# Side-chain swaps in a minibinder against 1,4-dihydroxy-2-naphthoyl-CoA hydrolase

The target is 1,4-dihydroxy-2-naphthoyl-CoA hydrolase from Alphaproteobacteria.

Target sequence: MPPSNISNNAFTVSRDIRFSDSDPAGIVFYAEFFRMFNDLFEDWLTKCLGIDFAEQFTSKQRMFPLVHVDVDFKEPRRMGQKIDLSFLLTRLGRSSICYDIIGHDGDLEILRGSFVTCVASKKSMSTIELPADFRKLMNEYMARCGVFAQKAD

Starting binder sequence: GPEPVIYTVFILDPKTGEREVIEADSEAEMNRIGYAKLAEGFRVEIMISTAVHGGWTNLNYPGDR

In silico complex, binder last:
Amino acid sequence: MPPSNISNNAFTVSRDIRFSDSDPAGIVFYAEFFRMFNDLFEDWLTKCLGIDFAEQFTSKQRMFPLVHVDVDFKEPRRMGQKIDLSFLLTRLGRSSICYDIIGHDGDLEILRGSFVTCVASKKSMSTIELPADFRKLMNEYMARCGVFAQKAD
Amino acid sequence: GPEPVIYTVFILDPKTGEREVIEADSEAEMNRIGYAKLAEGFRVEIMISTAVHGGWTNLNYPGDR
Repeated sequence: MPPSNISNNAFTVSRDIRFSDSDPAGIVFYAEFFRMFNDLFEDWLTKCLGIDFAEQFTSKQRMFPLVHVDVDFKEPRRMGQKIDLSFLLTRLGRSSICYDIIGHDGDLEILRGSFVTCVASKKSMSTIELPADFRKLMNEYMARCGVFAQKAD
Repeated sequence: GPEPVIYTVFILDPKTGEREVIEADSEAEMNRIGYAKLAEGFRVEIMISTAVHGGWTNLNYPGDR
């Protein structure tokens, strides 16, 4: 079972830790984990919500700047172990998508992060209001998961 | 002893694409450097990190957090 306060409906992707993820120089953990977090956000849009990420960037001329991250690393991971990453949508602002990512292995919480990603125009390089279809699909996701509506404040 | 806290400013010159990374001695110095570069027109990110915690902020998108 996942850790407490993760909905069974939360979008979750599993990833094995590879030798290439491991850097003996220490604080490199964000570089490798940030790639995993970025991949999860893109997969959440495309695979969970049906919002094709590549189309947003190319045809729609949108981008999704990551504005703020705060991550606590609770348990180490080593090559040969795995991490499951669950996407917990917490709040929608005018242009912002606020979410947590919980990294876990069964009921063991490995990491927990808070993220703010904005929707912006590639043409103007400025934030734009969340498109109406984004807001609709994301509100449906929050409703499907249930628990996060109570924690969004 | 406890792992050190590292304060980092990432700076990108949007005209040239050139990047600079500055480690500051304190959060106050990190913020001072970061906001000064932002005011000069650079793209700026700041980071506070240890082995067990990472806090990162892109200063170019204020007000959407």

All structures and outcomes here are computed predictions, and none has been measured in an experiment.

## Round 1: W56H

Q: W56, in the binder's fourth strand, lies against target F34, L66, V67, H68 and V69, and its backbone hydrogen-bonds to H68 and V69. What does swapping it for histidine do?

A: Predicted binding is weaker, and the variant cannot be placed reliably on the target. The smaller, more polar ring probably covers this largely hydrophobic patch poorly. The starting design remains the parent sequence, on which the next swap is made.

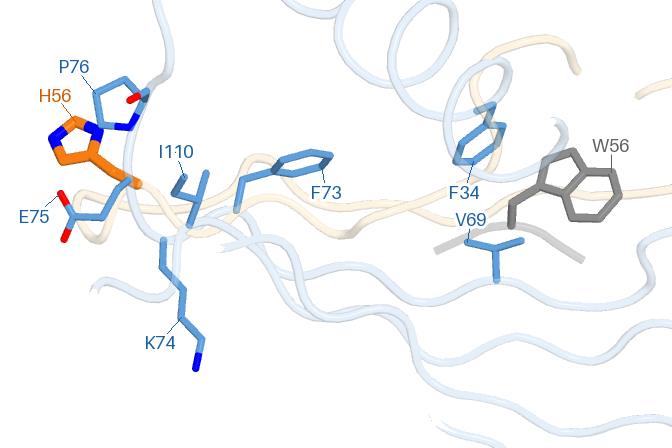
W56H overlaid on the parent's pose, with the old side chain gray, the new one orange and target residues, including F34, V69 and F73, blue. Dashes in these pictures mark polar contacts in a single prediction; the discussion ignores those that don't recur across predictions.

## Round 2: W56V

Q: What if the same tryptophan, resting on target F34 and the stretch from L66 to V69, becomes valine?

A: The predicted effect is negative, with no dependable bound structure. Valine is hydrophobic and suits a strand, so this result and the last suggest that the patch needs tryptophan's broad nonpolar surface.

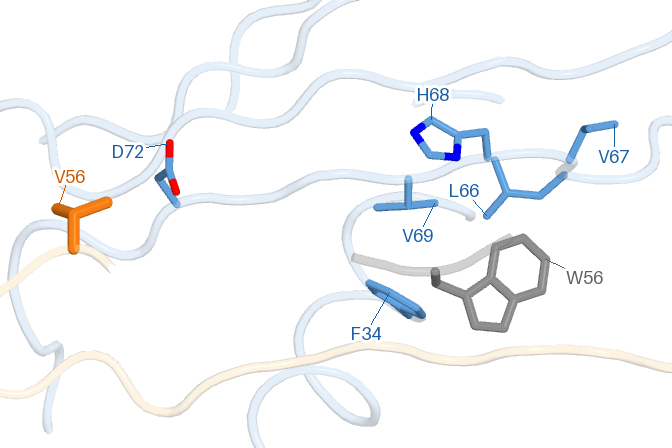
W56V overlaid on the parent's pose, with target F34 and L66 to V69.

## Round 3: G54N

Q: Binder G54, also in the fourth strand, shares a backbone hydrogen bond with target V71. How does asparagine fare here?

A: It weakens predicted binding and leaves the binder's position uncertain. One possibility is that its polar amide finds no good partner where the two backbones meet.

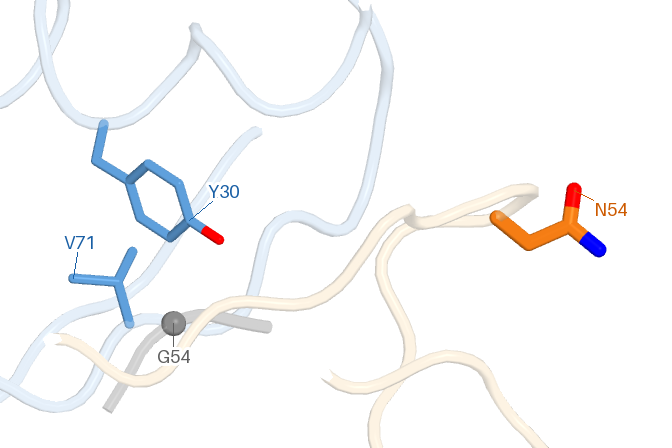
G54N overlaid on the parent's pose, beside target Y30 and V71.

## Round 4: H53F

Q: H53, in the binder's fourth strand, hydrogen-bonds to target D70 and D72 and to the backbone of V71. What follows from a swap to phenylalanine?

A: Predicted binding is weaker, and no clear arrangement emerges. Phenylalanine keeps a ring but lacks histidine's hydrogen-bonding nitrogens, which probably matter beside these acidic residues.

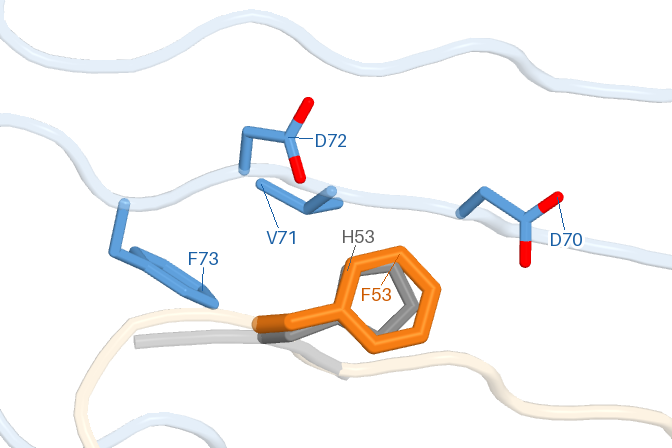
H53F with target D70, V71, D72 and F73.

## Round 5: T57V

Q: Further along that strand, binder T57 hydrogen-bonds to target H68. What happens with valine, which has nearly the same shape?

A: The swap has a negative predicted effect, and the modelled complex is unreliable. A methyl replaces the hydroxyl, so loss of the bond to target H68 is the likely cause.

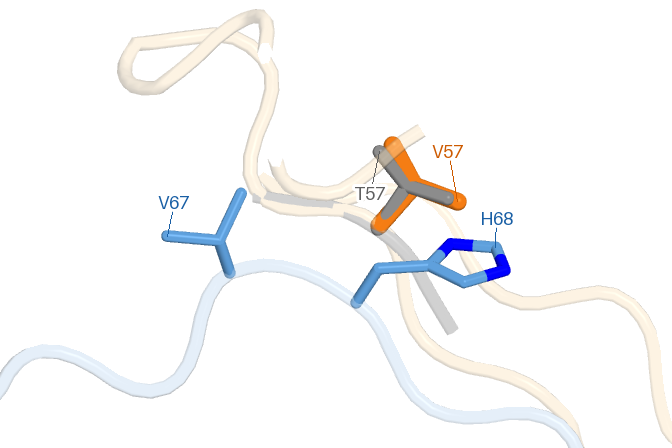
T57V overlaid on the parent's pose, next to target V67 and H68.

## Round 6: S49F

Q: S49, in the binder's third strand, sits against target Y30. How does the design respond to phenylalanine there?

A: Binding is predicted to weaken, and the variant has no well-defined placement. Although aromatic rings can stack, this one may be too bulky for the space serine occupies.

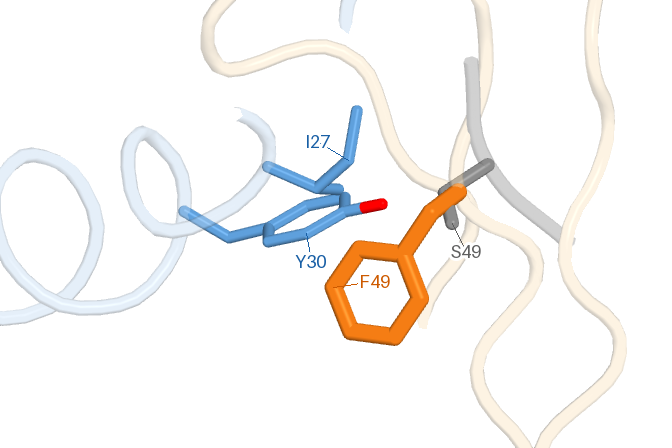
S49F overlaid on the parent's pose, near target I27 and Y30.

## Round 7: V52H

Q: Binder V52, in the loop before the fourth strand, makes a backbone hydrogen bond with the backbone of target F73. What does histidine do in its place?

A: Predicted binding is stronger, and V52H joins the parent sequence. Binder H52 makes the same backbone bond, so the contacts do not explain the gain.

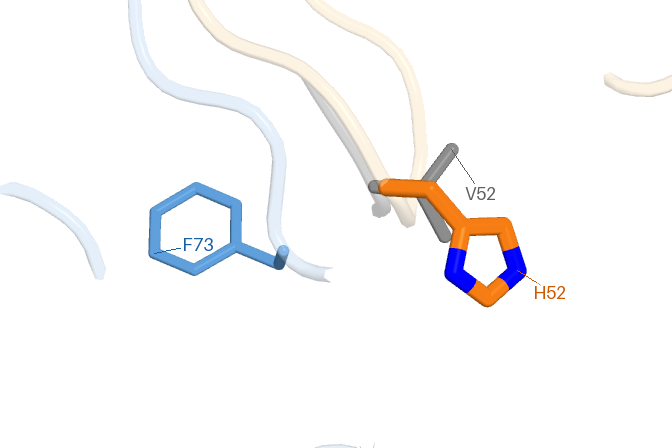
V52H beside target F73.

## Round 8: G55N

Q: G55, in the binder's fourth strand, only grazes target V69 and D70. What is the effect of asparagine?

A: The predicted effect is strongly positive, and G55N is carried forward. Binder N55 hydrogen-bonds to target D70. Elsewhere, binder T8 now meets target I27, binder S49 bonds to the backbone of target A25, and binder A51 touches target P24. The amide suits an aspartate partner, and its bond may help seat the rest of the binder.

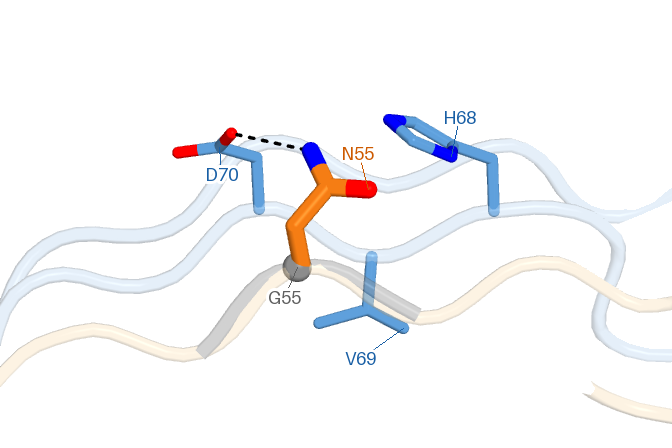
G55N with target H68, V69 and D70.

## Round 9: G54V

Q: In this parent sequence, the backbone of binder G54 hydrogen-bonds to target Y30 and V71. What happens when it becomes valine?

A: Predicted binding is about the same, so the parent keeps glycine. Valine retains the bond to target V71 and rests on Y30 and F73, while binder H53 gains packing against target V71. However, binder I6 and S49 lose contacts with target A25, and binder T8 leaves target I27. These changes may cancel. Since valine fits, asparagine's earlier problem may be polarity more than size, though the parents differ.

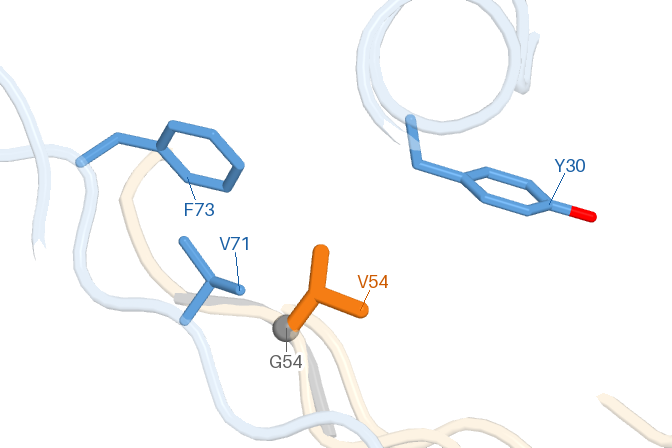
G54V among target Y30, V71 and F73.

## Round 10: T8V

Q: T8, in the binder's first strand, leans on target I27. How does valine compare?

A: Predicted binding is far weaker, with no trustworthy placement of the binder. The contact does not explain this, since valine should suit an isoleucine neighbor. Threonine's hydroxyl may have a role beyond that contact.

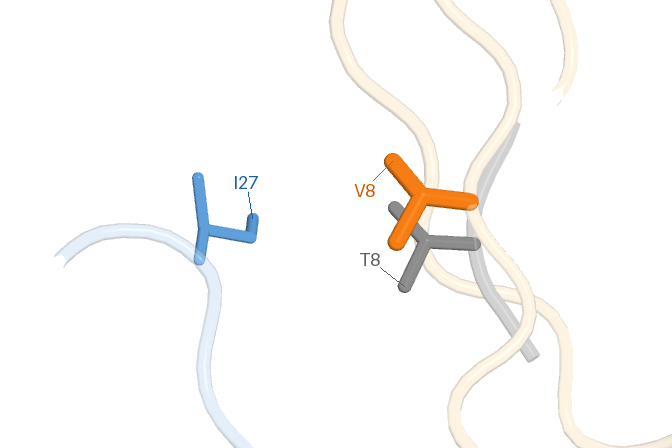
T8V overlaid on the parent's pose, beside target I27.

## Round 11: N58Y

Q: Binder N58, in the fourth strand, hydrogen-bonds to the backbone of target L66. It also pairs backbones with target V67 and lies against that residue. What does tyrosine do here?

A: The predicted effect is strongly negative, and the bound arrangement is uncertain. Tyrosine probably cannot reproduce the short amide's bond to the target backbone, and its ring may crowd the paired strands.

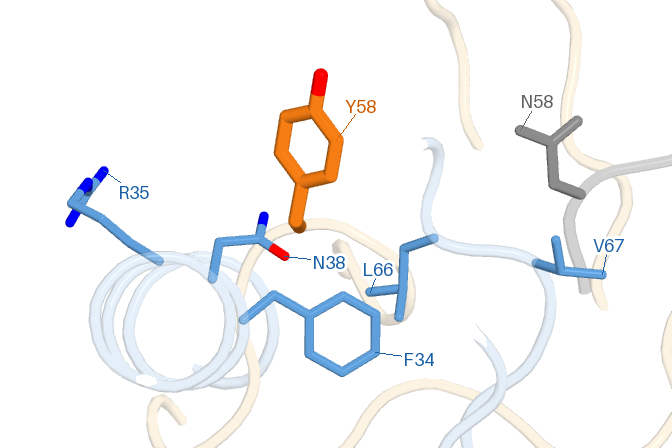
N58Y overlaid on the parent's pose, with target F34, R35, N38, L66 and V67.

## Round 12: F10H

Q: F10, in the binder's first strand, contacts target I27. What comes of exchanging its ring for histidine's?

A: Weaker binding is predicted. Binder H10 has no consistent contact with the target, binder T8 loses target I27, and binder I6 and S49 lose target A25. A nonpolar ring on the isoleucine seems to help hold this side of the interface together.

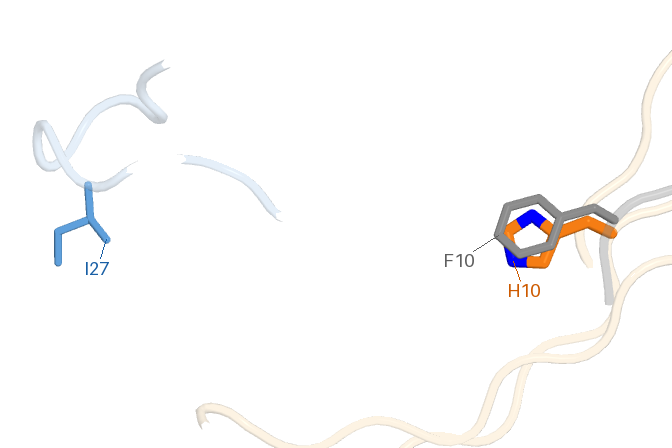
F10H near target I27.

## Round 13: Y61Q

Q: Y61, in the binder's C-terminal loop, nestles against target P65, V67, C118 and T127 and hydrogen-bonds to the backbone of M125. How does glutamine fare?

A: Predicted binding becomes much weaker. Glutamine keeps only the contact with target P65, while binder T8 and A51 lose target I27 and P24, respectively. A flexible polar chain probably cannot replace a ring that covers a mostly nonpolar surface and positions a hydroxyl for bonding.

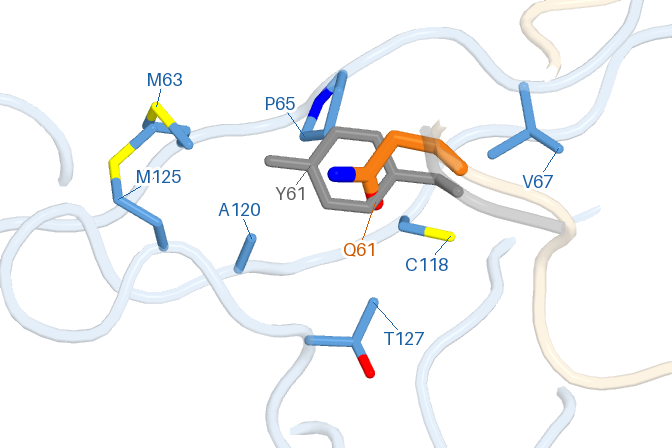
Y61Q with target P65, V67, C118, M125 and T127.

## Round 14: N58W

Q: Binder N58 bonds to the backbones of target L66 and V67 and rests on V67. What if it becomes tryptophan?

A: There is a large negative predicted effect, and no reliable complex forms in the model. As with tyrosine, a bulky aromatic group appears unsuited to a site where a compact amide reaches the target backbone.

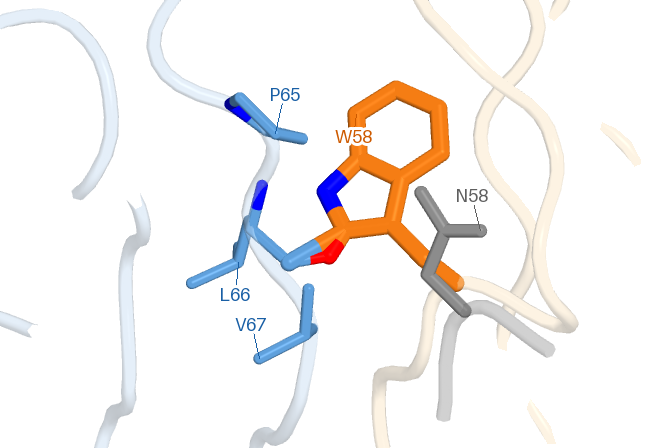
N58W beside target P65, L66 and V67.

## Round 15: D64V

Q: D64, in the binder's C-terminal loop, hydrogen-bonds to target S95. What does a swap to valine bring?

A: The predicted effect is positive, and D64V enters the parent sequence. Valine gives up that bond and settles against target V67, while the backbone of binder R65 gains a hydrogen bond to target S96. Nonpolar packing likely serves better here than a carboxylate, which is costly to draw out of water.

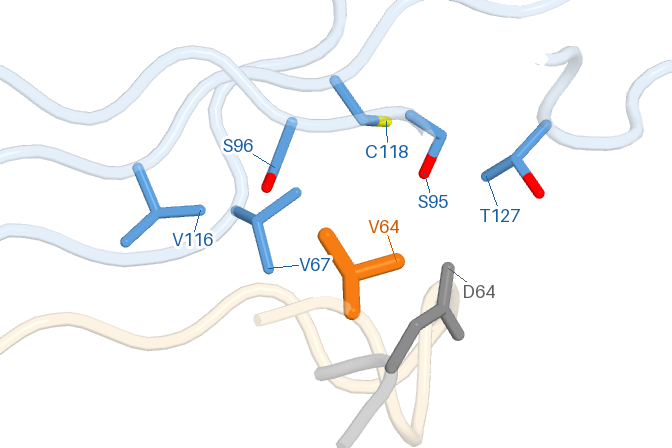
D64V with target V67, S95 and S96.

## Round 16: R65M

Q: The binder's C-terminal R65 hydrogen-bonds through its backbone to target R91 and S96, and its positive charge lies near that of R91. What happens with methionine?

A: The predicted effect is neutral, so arginine stays. Methionine lies against target V67, H68 and V116, but the backbone bonds disappear. Their loss may offset the new packing and the relief of charge repulsion.

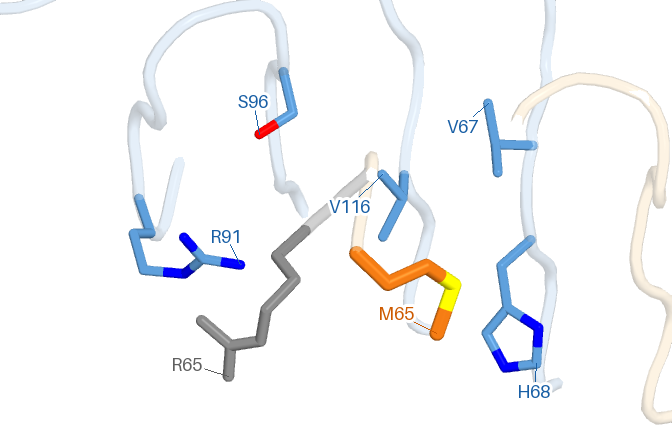
R65M among target V67, H68, R91, S96 and V116.

## Round 17: S49L

Q: Binder S49 now hydrogen-bonds to the backbone of target A25 as well as touching Y30. How does leucine compare?

A: Leucine weakens predicted binding. It still touches target Y30 but cannot make the bond to A25. Binder I6 also loses target A25, binder F10 loses target I27, and binder T50 loses its backbone bond to target Y30. Together with S49F, this suggests that the position favors a small polar residue.

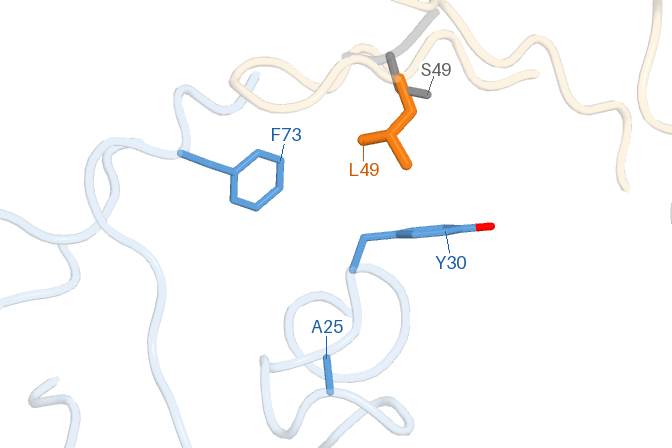
S49L with target A25, Y30 and F73.

## Round 18: V64I

Q: Binder V64 rests on target V67. What does the slightly longer isoleucine do?

A: Predicted binding is essentially unchanged, and the parent keeps valine. Isoleucine reaches target T127 as well as V67, but the added contact seems to matter little once a nonpolar side chain is in place.

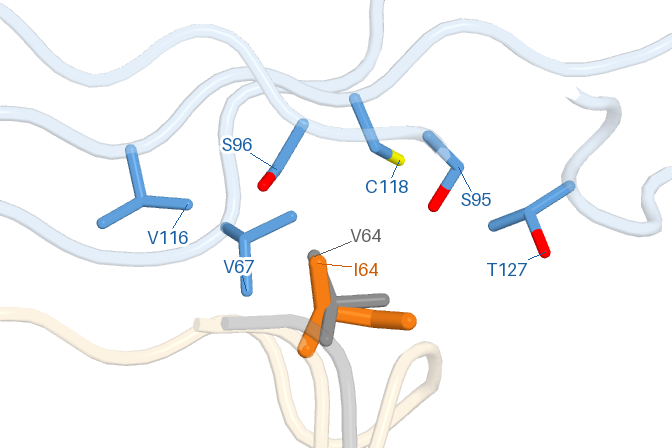
V64I near target V67, C118 and T127.

## Round 19: H53D

Q: Binder H53 now hydrogen-bonds to target D70, lies against D70 and D72, and bonds through its backbone to target Y30. What is the effect of aspartate?

A: Predicted binding is far weaker, and the binder's placement is unresolved. A negative charge probably repels the target's aspartates. Since neutral phenylalanine also fares poorly, histidine's ability to donate a hydrogen bond likely matters too.

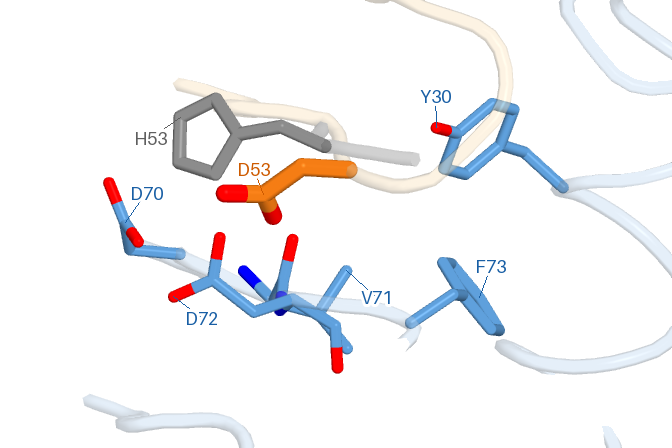
H53D overlaid on the parent's pose, with target Y30, D70 and D72.

## What the predictions favor

The best design carries V52H, G55N and D64V. Its predicted binding is far stronger than that of the start, and its interface is modelled with confidence.

Final binder sequence: GPEPVIYTVFILDPKTGEREVIEADSEAEMNRIGYAKLAEGFRVEIMISTAHHGNWTNLNYPGVR

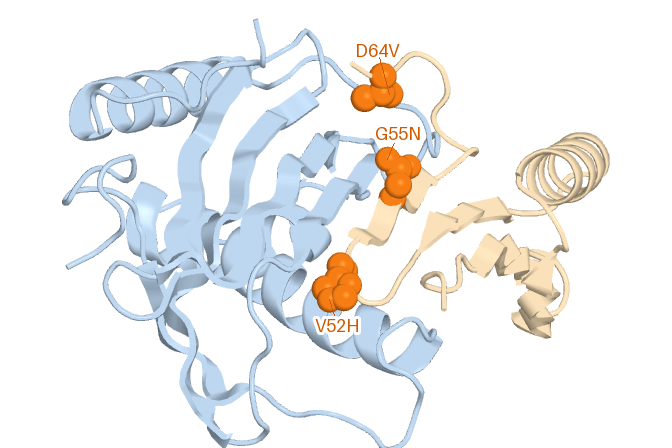
The final complex, with the target pale blue, the binder pale orange and the side chains changed by V52H, G55N and D64V as orange spheres.

The predictions favor a binder whose residues 52 to 58 pair backbones with the target strand from V67 to F73. Along it, they favor hydrogen-bond donors at binder H53 and N55 facing target D70, a broad nonpolar ring at binder W56 by target F34, a hydroxyl at binder T57 for target H68, and a compact amide at binder N58 for the backbone of target L66. Histidine is preferred to valine at binder position 52 for unclear reasons, and position 54 accepts glycine or valine.

On one flank, the predictions favor binder T8 and F10 against target I27, with the small polar S49 of the binder beside target A25 and Y30. On the other, they favor binder Y61 on the surface around target P65 and C118, and valine or isoleucine at binder position 64 against target V67. Arginine and methionine do about equally well at the binder's C-terminus.

The binder swaps predicted to be harmful are those that shrink W56, put bulky nonpolar or aromatic groups at 49 or 58, remove the hydroxyl at 8 or 57, or place phenylalanine or an acid at 53. The more polar replacements F10H, G54N and Y61Q are also disfavored.